The target is a SEL1-like repeat protein from an unclassified Acinetobacter.

Target sequence: MNKKTILALCLSAVFLMACSSKEQREFKSALKIAQSGDATAQMKVGDLYLSGTGTEQNIEQSVHWYKAAADQGTTVAFAWLMTQAYQGNSHADQVIRKMQQDGNIFLAHWVLDLAKKNS

Starting minibinder sequence: GRLEREFRRLARRILRRIRRASRRARRRVRRGRSRKEALTALIREIAEAGFDLNSDKKKLKAKYGRSPTGKTTEEVEEAVARAAEDAIDAL

The two are predicted to dock like this:
Amino acid sequence: MNKKTILALCLSAVFLMACSSKEQREFKSALKIAQSGDATAQMKVGDLYLSGTGTEQNIEQSVHWYKAAADQGTTVAFAWLMTQAYQGNSHADQVIRKMQQDGNIFLAHWVLDLAKKNS
Amino acid sequence: GRLEREFRRLARRILRRIRRASRRARRRVRRGRSRKEALTALIREIAEAGFDLNSDKKKLKAKYGRSPTGKTTEEVEEAVARAAEDAIDAL
Repeated sequence: MNKKTILALCLSAVFLMACSSKEQREFKSALKIAQSGDATAQMKVGDLYLSGTGTEQNIEQSVHWYKAAADQGTTVAFAWLMTQAYQGNSHADQVIRKMQQDGNIFLAHWVLDLAKKNS
Repeated sequence: GRLEREFRRLARRILRRIRRASRRARRRVRRGRSRKEALTALIREIAEAGFDLNSDKKKLKAKYGRSPTGKTTEEVEEAVARAAEDAIDAL
């Protein structure tokens, strides 16, 4: 490889590191706010884990943070979990099933029926 | 009692939401959306309605110091579940 090619590869690596660093800072900032209990930030962190933005993709962590928001009464987060379970996300399905076991039979009925009818 | 009447009133609003969601889903299919796309949106809307009913029940518990009776709770939840199933079956 000539010197111009080596330089281009180095500059590309620095650019990729800088973009990753910015995303990592944004992820860490959102995570700090989510850890303080902010439901909107919890859903944001869930989205970042789902897409692998600023962090390695982690579907289980995505569901974990959406569950935290749903546990605070966030309707949108619960609806997201239900949609994910319907679409085949096994982590979301397990969370919905556990919420069923904890005492809301009509929620459990809905999830199970929808999953069975569309499997 | 007054708690139960208020819970039934809130439940009727939830039922109307589910029926509107059903009509939207059927319209989506008539307009060329796949059944899977329409059902995904319907599931989301039903989930939101059901979660809001559960939240409303908790707010009533805080307001009145007790939950609605088991009979009233069962009646409301069965009615909402039936509406959700009818909405999905119609699609």

All structures and binding outcomes here are computed predictions, not measurements.

## Step 1

Q: What is the predicted binding consequence of the binder substitutions Glu48 to Ala and Ala84 to Ile?

A: Improvement. In helix 2, Glu48 lies against target Thr75 and Ala79, which alanine only grazes. In helix 3, Ile84 keeps alanine's contact with target Trp110 and adds Val111, plausibly filling hydrophobic space. Binder Thr40 and Arg44 also gain target Thr83. Both substitutions enter the running best, with neither tested alone.

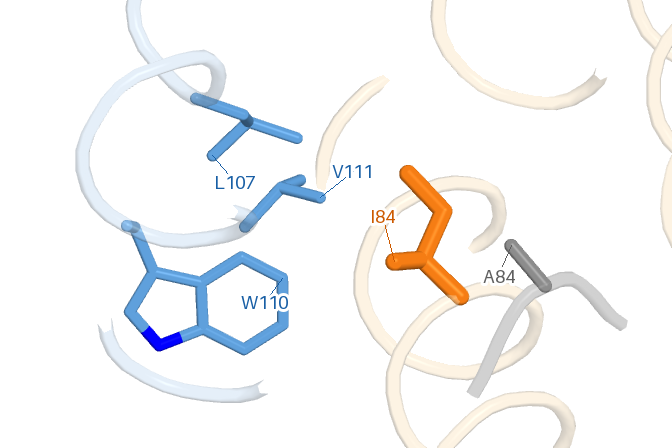
Ala84 to Ile, with the old side chain gray, the new one orange, and target Leu107, Trp110 and Val111 blue. Only one of the repeated predictions is pictured each time, with dashes for its possible hydrogen bonds; only those that persist from model to model count as bonds in the text.

## Step 2

Q: Does Ile43 to Trp leave the target bound more firmly than the running best does?

A: No, far less firmly in the prediction. Binder Ile43, in helix 2, nestles against target Met82, Tyr86 and Ala115. Tryptophan yields no reliable complex, probably because its rings are too bulky for this space. It is dropped.

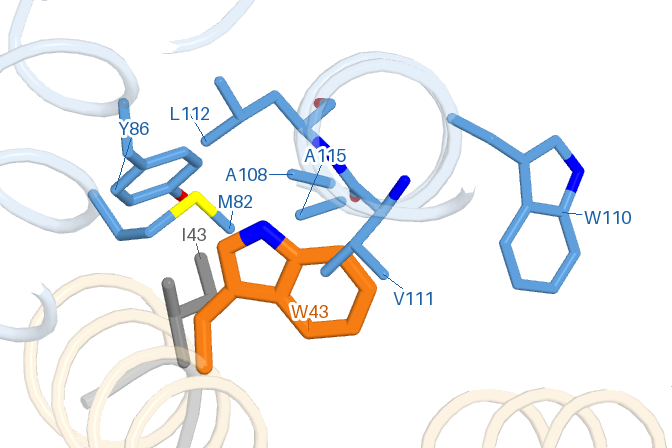
Ile43 to Trp, laid onto the earlier pose, near target Met82, Tyr86 and Ala115.

## Step 3

Q: Do Arg35 to Gly and Ile88 to Val weaken or strengthen predicted binding?

A: They weaken it greatly and are discarded. Binder Arg35, in helix 2, hydrogen-bonds to the backbone of target Asn118, while Ile88, in helix 3, meets target Leu114, Ala115 and Asn118. The variant cannot be placed confidently. Trimming both side chains may loosen this end of the interface.

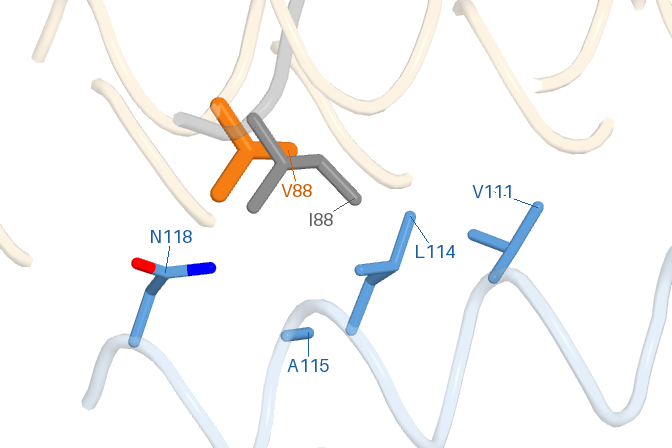
Ile88 to Val beside target Leu114, Ala115 and Asn118.

## Step 4

Q: Is the variant with Ile46 to Leu and Asn54 to Gln predicted to bind more strongly?

A: No, it appears to bind more weakly and is set aside. In binder helix 2, Ile46 touches target Val111, but the differently branched leucine finds no stable partner. Gln54 reaches target Phe106, whereas asparagine brushes Asn104 and Ile105. Binder Thr40 also loses target Thr83.

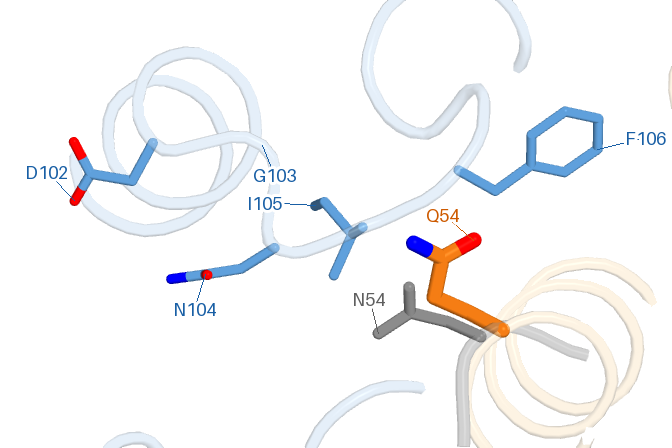
Asn54 to Gln near target Asn104, Ile105 and Phe106.

## Step 5

Q: What's the predicted binding verdict on Leu53 to Arg?

A: Unfavorable: weaker binding, so leucine stays. Binder Leu53, in helix 2, has no consistent target contact here, while arginine skims target Gly73 and Asn104. Its neighbors shift: binder Phe51 leaves target Gly73, Thr74 and Thr75 for Val111. That displacement may outweigh a new hydrogen bond from binder Asn54 to the backbone of target Gly103.

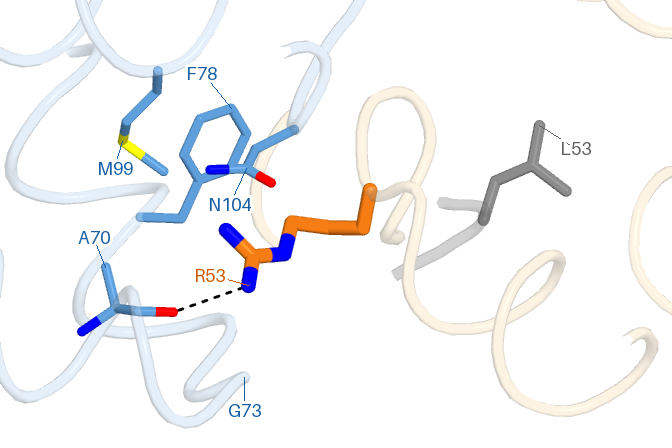
Leu53 to Arg near target Gly73 and Asn104, with the old binder laid onto the new pose.

## Step 6

Q: Briefly, what is the predicted binding consequence of Thr40 to Asp with Asn54 to Met?

A: A steep decline, and neither is kept. Binder Thr40 rests on target Thr83, and Asn54 lightly touches target Asn104 and Ile105. No dependable arrangement emerges afterward. Burying aspartate's charge could be costly, but the two effects cannot be separated.

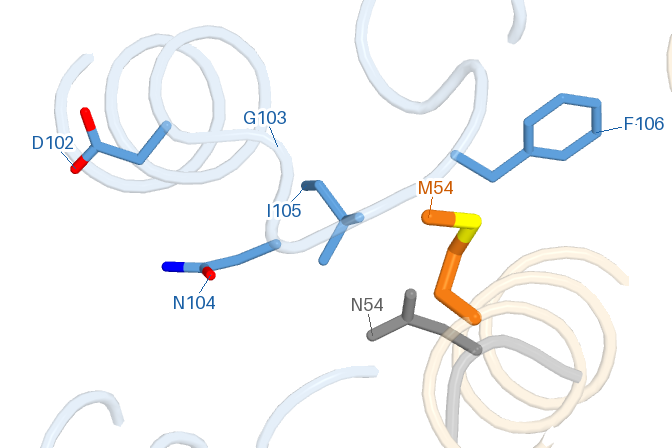
Asn54 to Met near target Asn104, Ile105 and Phe106.

## Step 7

Q: With Ala47 to Met and Ile88 to Ser, is the target held more firmly than by the running best?

A: No, it is predicted to be held far less firmly. Binder Ala47, in helix 2, fits against target Phe78, Ala79 and Met82, where methionine may be too large. Serine at 88 removes hydrophobic bulk facing target Leu114 and Ala115. The binder's placement becomes uncertain, and both are dropped.

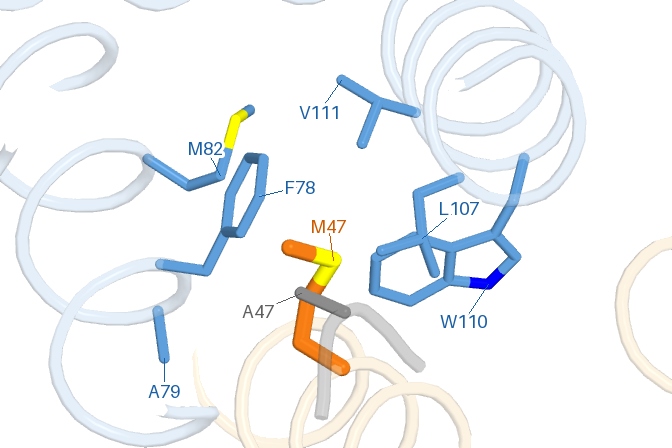
Ala47 to Met beside target Phe78, Ala79 and Met82.

## Step 8

Q: Do Ile88 to Trp and Asp89 to Leu weaken or strengthen predicted binding?

A: They weaken it sharply and are rejected. In binder helix 3, leucine cannot make Asp89's hydrogen bond to target Asn118, and tryptophan may fit poorly where Ile88 meets target Leu114 and Ala115. Without a trustworthy structure, these remain inferences.

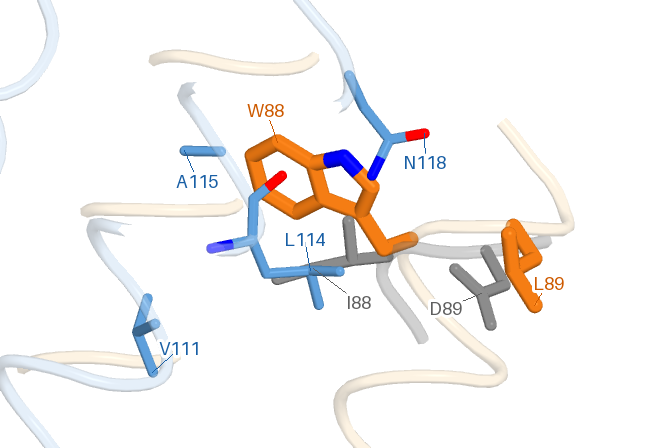
Ile88 to Trp and Asp89 to Leu near target Leu114, Ala115 and Asn118.

## Step 9

Q: Is the variant with Ala81 to Lys and Asp89 to Glu predicted to bind more strongly?

A: Yes, it appears to, and it becomes the running best. In binder helix 3, Ala81 touches target Trp110; lysine also reaches Leu107, perhaps using its long hydrocarbon stem. Glu89 gives up the hydrogen bond to target Asn118 and just brushes that residue and Leu114, so the bond seems dispensable.

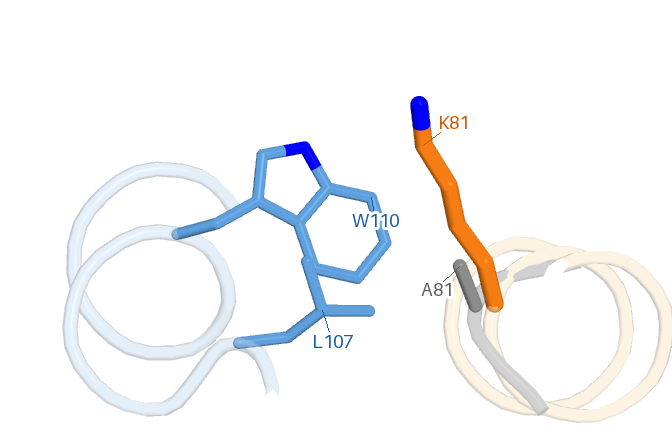
Ala81 to Lys beside target Leu107 and Trp110.

## Step 10

Q: What's the predicted binding verdict on Arg44 to Ala with Ile88 to Leu?

A: Unfavorable: weaker binding, and neither is kept. Binder Arg44, in helix 2, leans on target Thr83, while alanine only grazes Thr83 and Ala79. Leu88 retains target Leu114 and Ala115 but loses Asn118. Either loss could matter.

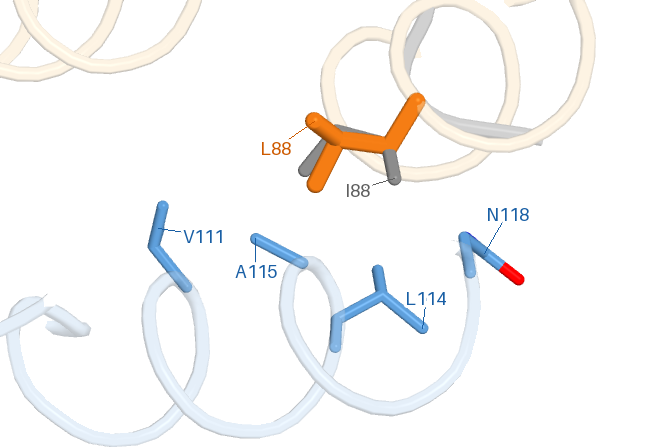
Ile88 to Leu near target Leu114, Ala115 and Asn118.

## Step 11

Q: Briefly, what is the predicted binding consequence of Ala48 to Ser with Ile88 to Trp?

A: A large decline, so both are dropped. Binder Ser48, like alanine, scarcely meets target Thr75 and Ala79. Trp88 keeps target Leu114 and Ala115 but loses Asn118. Binder Arg44, Lys81 and Glu85 lose target Thr83, Leu107 and Leu114, respectively, suggesting that the large ring may unseat the helices.

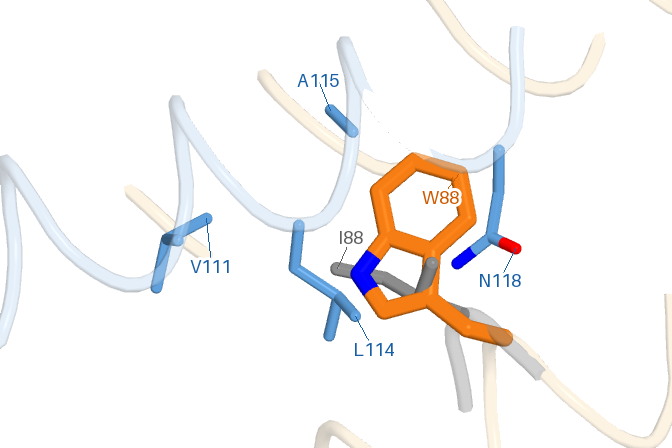
Ile88 to Trp near target Leu114, Ala115 and Asn118.

## Step 12

Q: Does Arg44 to Glu leave the target bound more firmly than the running best does?

A: No, less firmly in the prediction, so arginine stays. Both binder side chains contact target Thr83, and the contacts do not explain the difference. A negative charge may be unwelcome here.

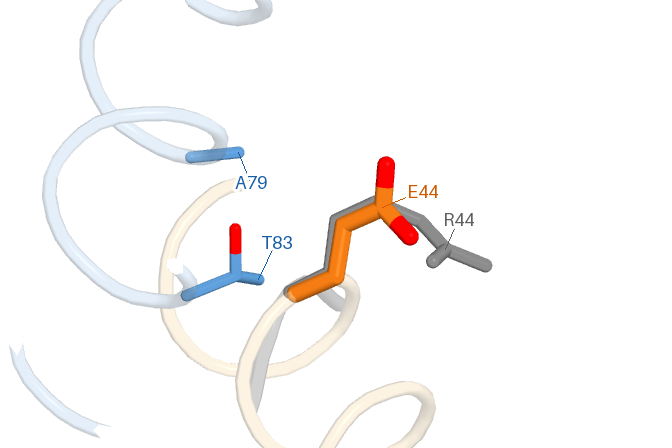
Arg44 to Glu near target Ala79 and Thr83.

## Step 13

Q: Do Arg35 to Trp and Glu85 to Leu weaken or strengthen predicted binding?

A: They weaken it greatly and are discarded. Binder Glu85, in helix 3, lies along target Trp110 and Leu114, which might seem to suit leucine, yet no convincing complex forms. Losing binder Arg35's hydrogen bond to the target Asn118 backbone may contribute, as in step 3.

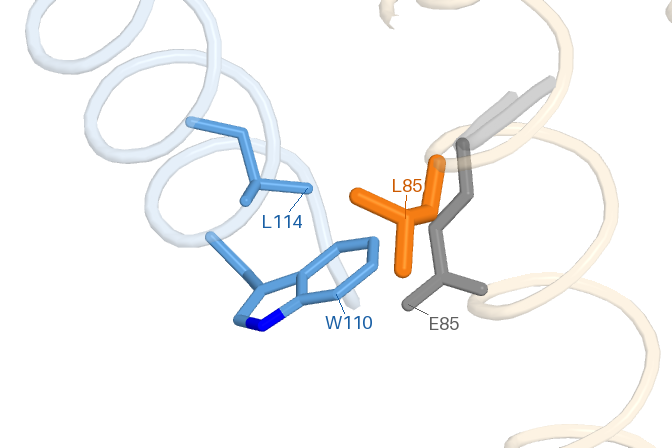
Glu85 to Leu beside target Trp110 and Leu114.

## Step 14

Q: Is the variant with Ile84 to Trp and Ile88 to Tyr predicted to bind more strongly?

A: No, it appears weaker and is set aside. Binder Trp84 adds target Leu114 and Ala115 to Trp110 and Val111. Tyr88 hydrogen-bonds to target Asn118 but loses Ala115. The rings may displace their neighbors: binder Arg35 loses its hydrogen bond, Ile46 loses target Val111, and Glu85 loses target Leu114.

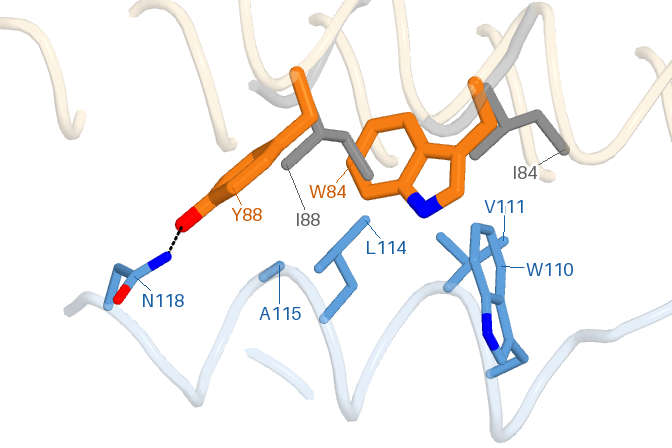
Ile84 to Trp and Ile88 to Tyr near target Trp110, Leu114 and Asn118.

## Step 15

Q: What's the predicted binding verdict on Asp52 to Asn with Lys58 to Glu?

A: Unfavorable: weaker binding, and neither is kept. In binder helix 2, Asn52 preserves aspartate's hydrogen bond to target Thr75 but not its packing there. Neither residue at 58 contacts the target consistently. These small differences leave the decline largely unexplained.

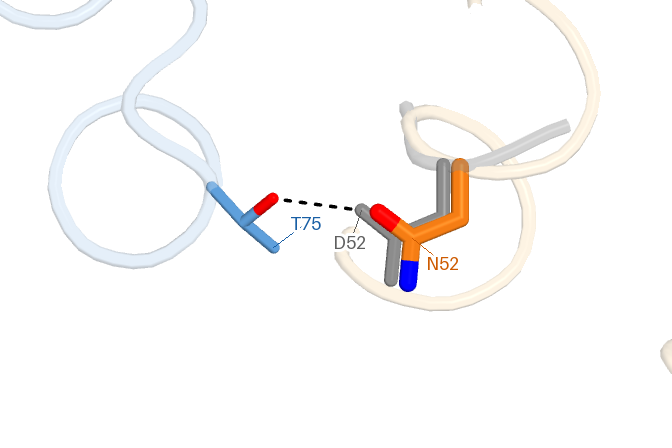
Asp52 to Asn beside target Thr75.

## Step 16

Q: What is the predicted binding consequence of Ala47 to Ser with Asn54 to Tyr?

A: Decline. Binder Ser47 still meets target Phe78, Ala79 and Met82, but its hydroxyl may suit that nonpolar patch poorly. Binder Asn54 hydrogen-bonds to the target Asn104 backbone; tyrosine also bonds to Asn104 and spreads over Gly103 and Ile105. Binder Ile46, Phe51 and Ile88 each lose some contact. Both substitutions are dropped.

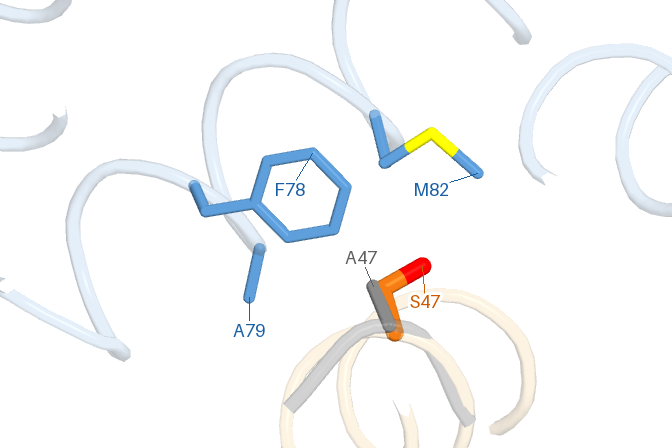
Ala47 to Ser beside target Phe78, Ala79 and Met82.

## Step 17

Q: Does Gly50 to Leu leave the target bound more firmly than the running best does?

A: Yes, more firmly in the prediction, and it joins the running best. Binder Gly50, in helix 2, makes no lasting target contact. Leucine reaches target Phe106 and Leu107, and binder Leu53 gains Phe106 too. Leucine probably fills a hydrophobic gap and may also steady the helix.

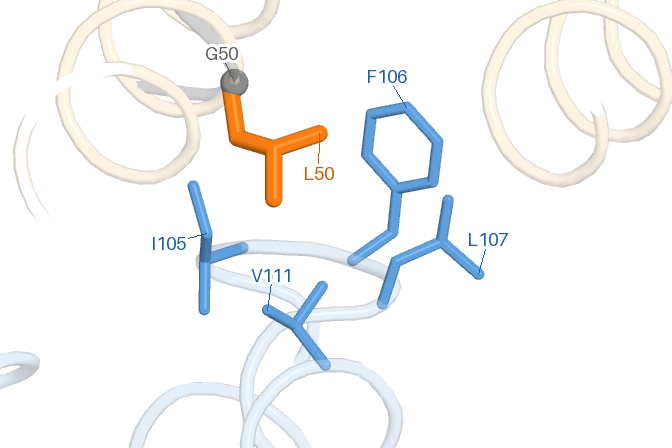
Gly50 to Leu beside target Phe106 and Leu107.

## Step 18

Q: Do Phe51 to Ile and Val80 to Met weaken or strengthen predicted binding?

A: They weaken it greatly and are rejected. Binder Phe51 spans target Gly73, Thr74, Thr75, Phe78 and Ile105; isoleucine misses Gly73 and Thr74. Binder Leu50 trades target Phe106 for Ile105. In helix 3, Met80 only skims target Leu107, as valine does, so the missing ring is the likelier cause.

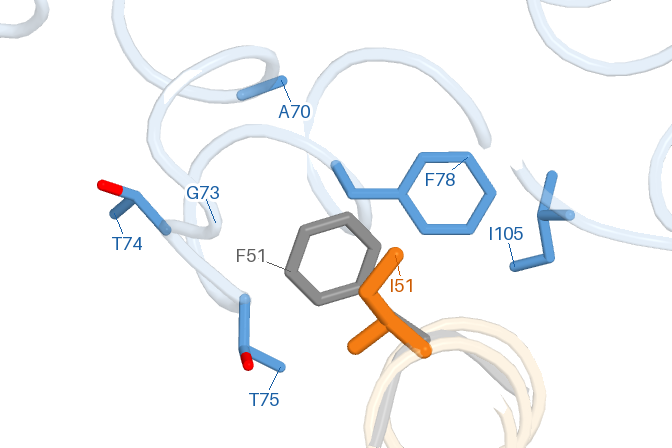
Phe51 to Ile near target Gly73, Thr74, Thr75 and Phe78.

## Step 19

Q: Is the variant with Thr40 to Leu and Arg44 to Asn predicted to bind more strongly?

A: No, it appears comparable, and the running best stands. Both binder positions keep target Thr83, and Leu40 adds Tyr86 and Gln87. Binder Lys58 gains a hydrogen bond to target Asn104, while binder Ile43 loses target Met82. Gains and losses may cancel.

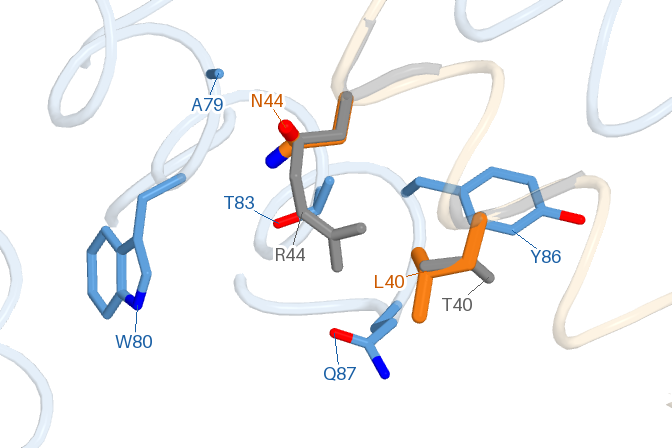
Thr40 to Leu and Arg44 to Asn near target Thr83, Tyr86 and Gln87.

## What the target wants

The best design comes from step 17 and carries Glu48 to Ala, Gly50 to Leu, Ala81 to Lys, Ala84 to Ile and Asp89 to Glu. Its modelled interface is confident, and it is predicted to bind far better than the start.

Final sequence: GRLEREFRRLARRILRRIRRASRRARRRVRRGRSRKEALTALIREIAAALFDLNSDKKKLKAKYGRSPTGKTTEEVEEAVKRAIEDAIEAL

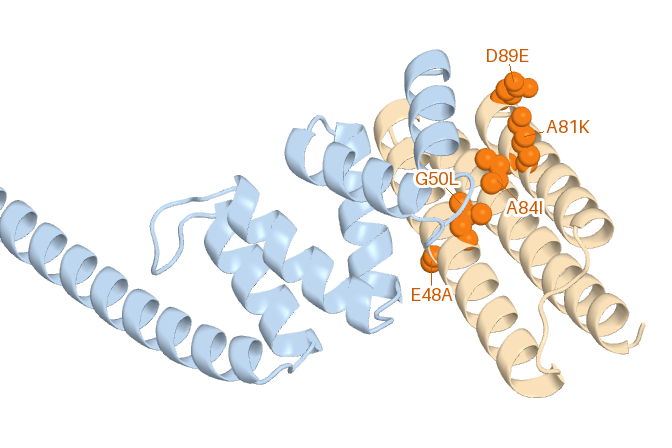
The final complex, with the target pale blue, the binder pale orange, and side chains that differ from the start as orange spheres.

The predictions favor closely fitted hydrophobic side chains. In binder helix 2, that means isoleucine at 43 and 46, a small alanine at 47 against target Phe78, Ala79 and Met82, leucine at 50 against target Phe106 and Leu107, and an aromatic ring at 51, with leucine at 53. In helix 3, they favor lysine's long stem at 81 on target Trp110, and isoleucine at 84 and 88 along target Trp110, Val111, Leu114 and Ala115. Binder Arg35, Asp52 and Asn54 supply hydrogen bonds to target Asn118, Thr75 and Asn104, respectively.

The predictions disfavor tryptophan at binder position 43, glutamate at 44 and arginine at 53. Variants that replace Arg35, Ala47, Asn54 or Ile88 also all fare worse, although that evidence comes from paired substitutions. Extra bulk appears most useful where it fills a gap without displacing existing contacts.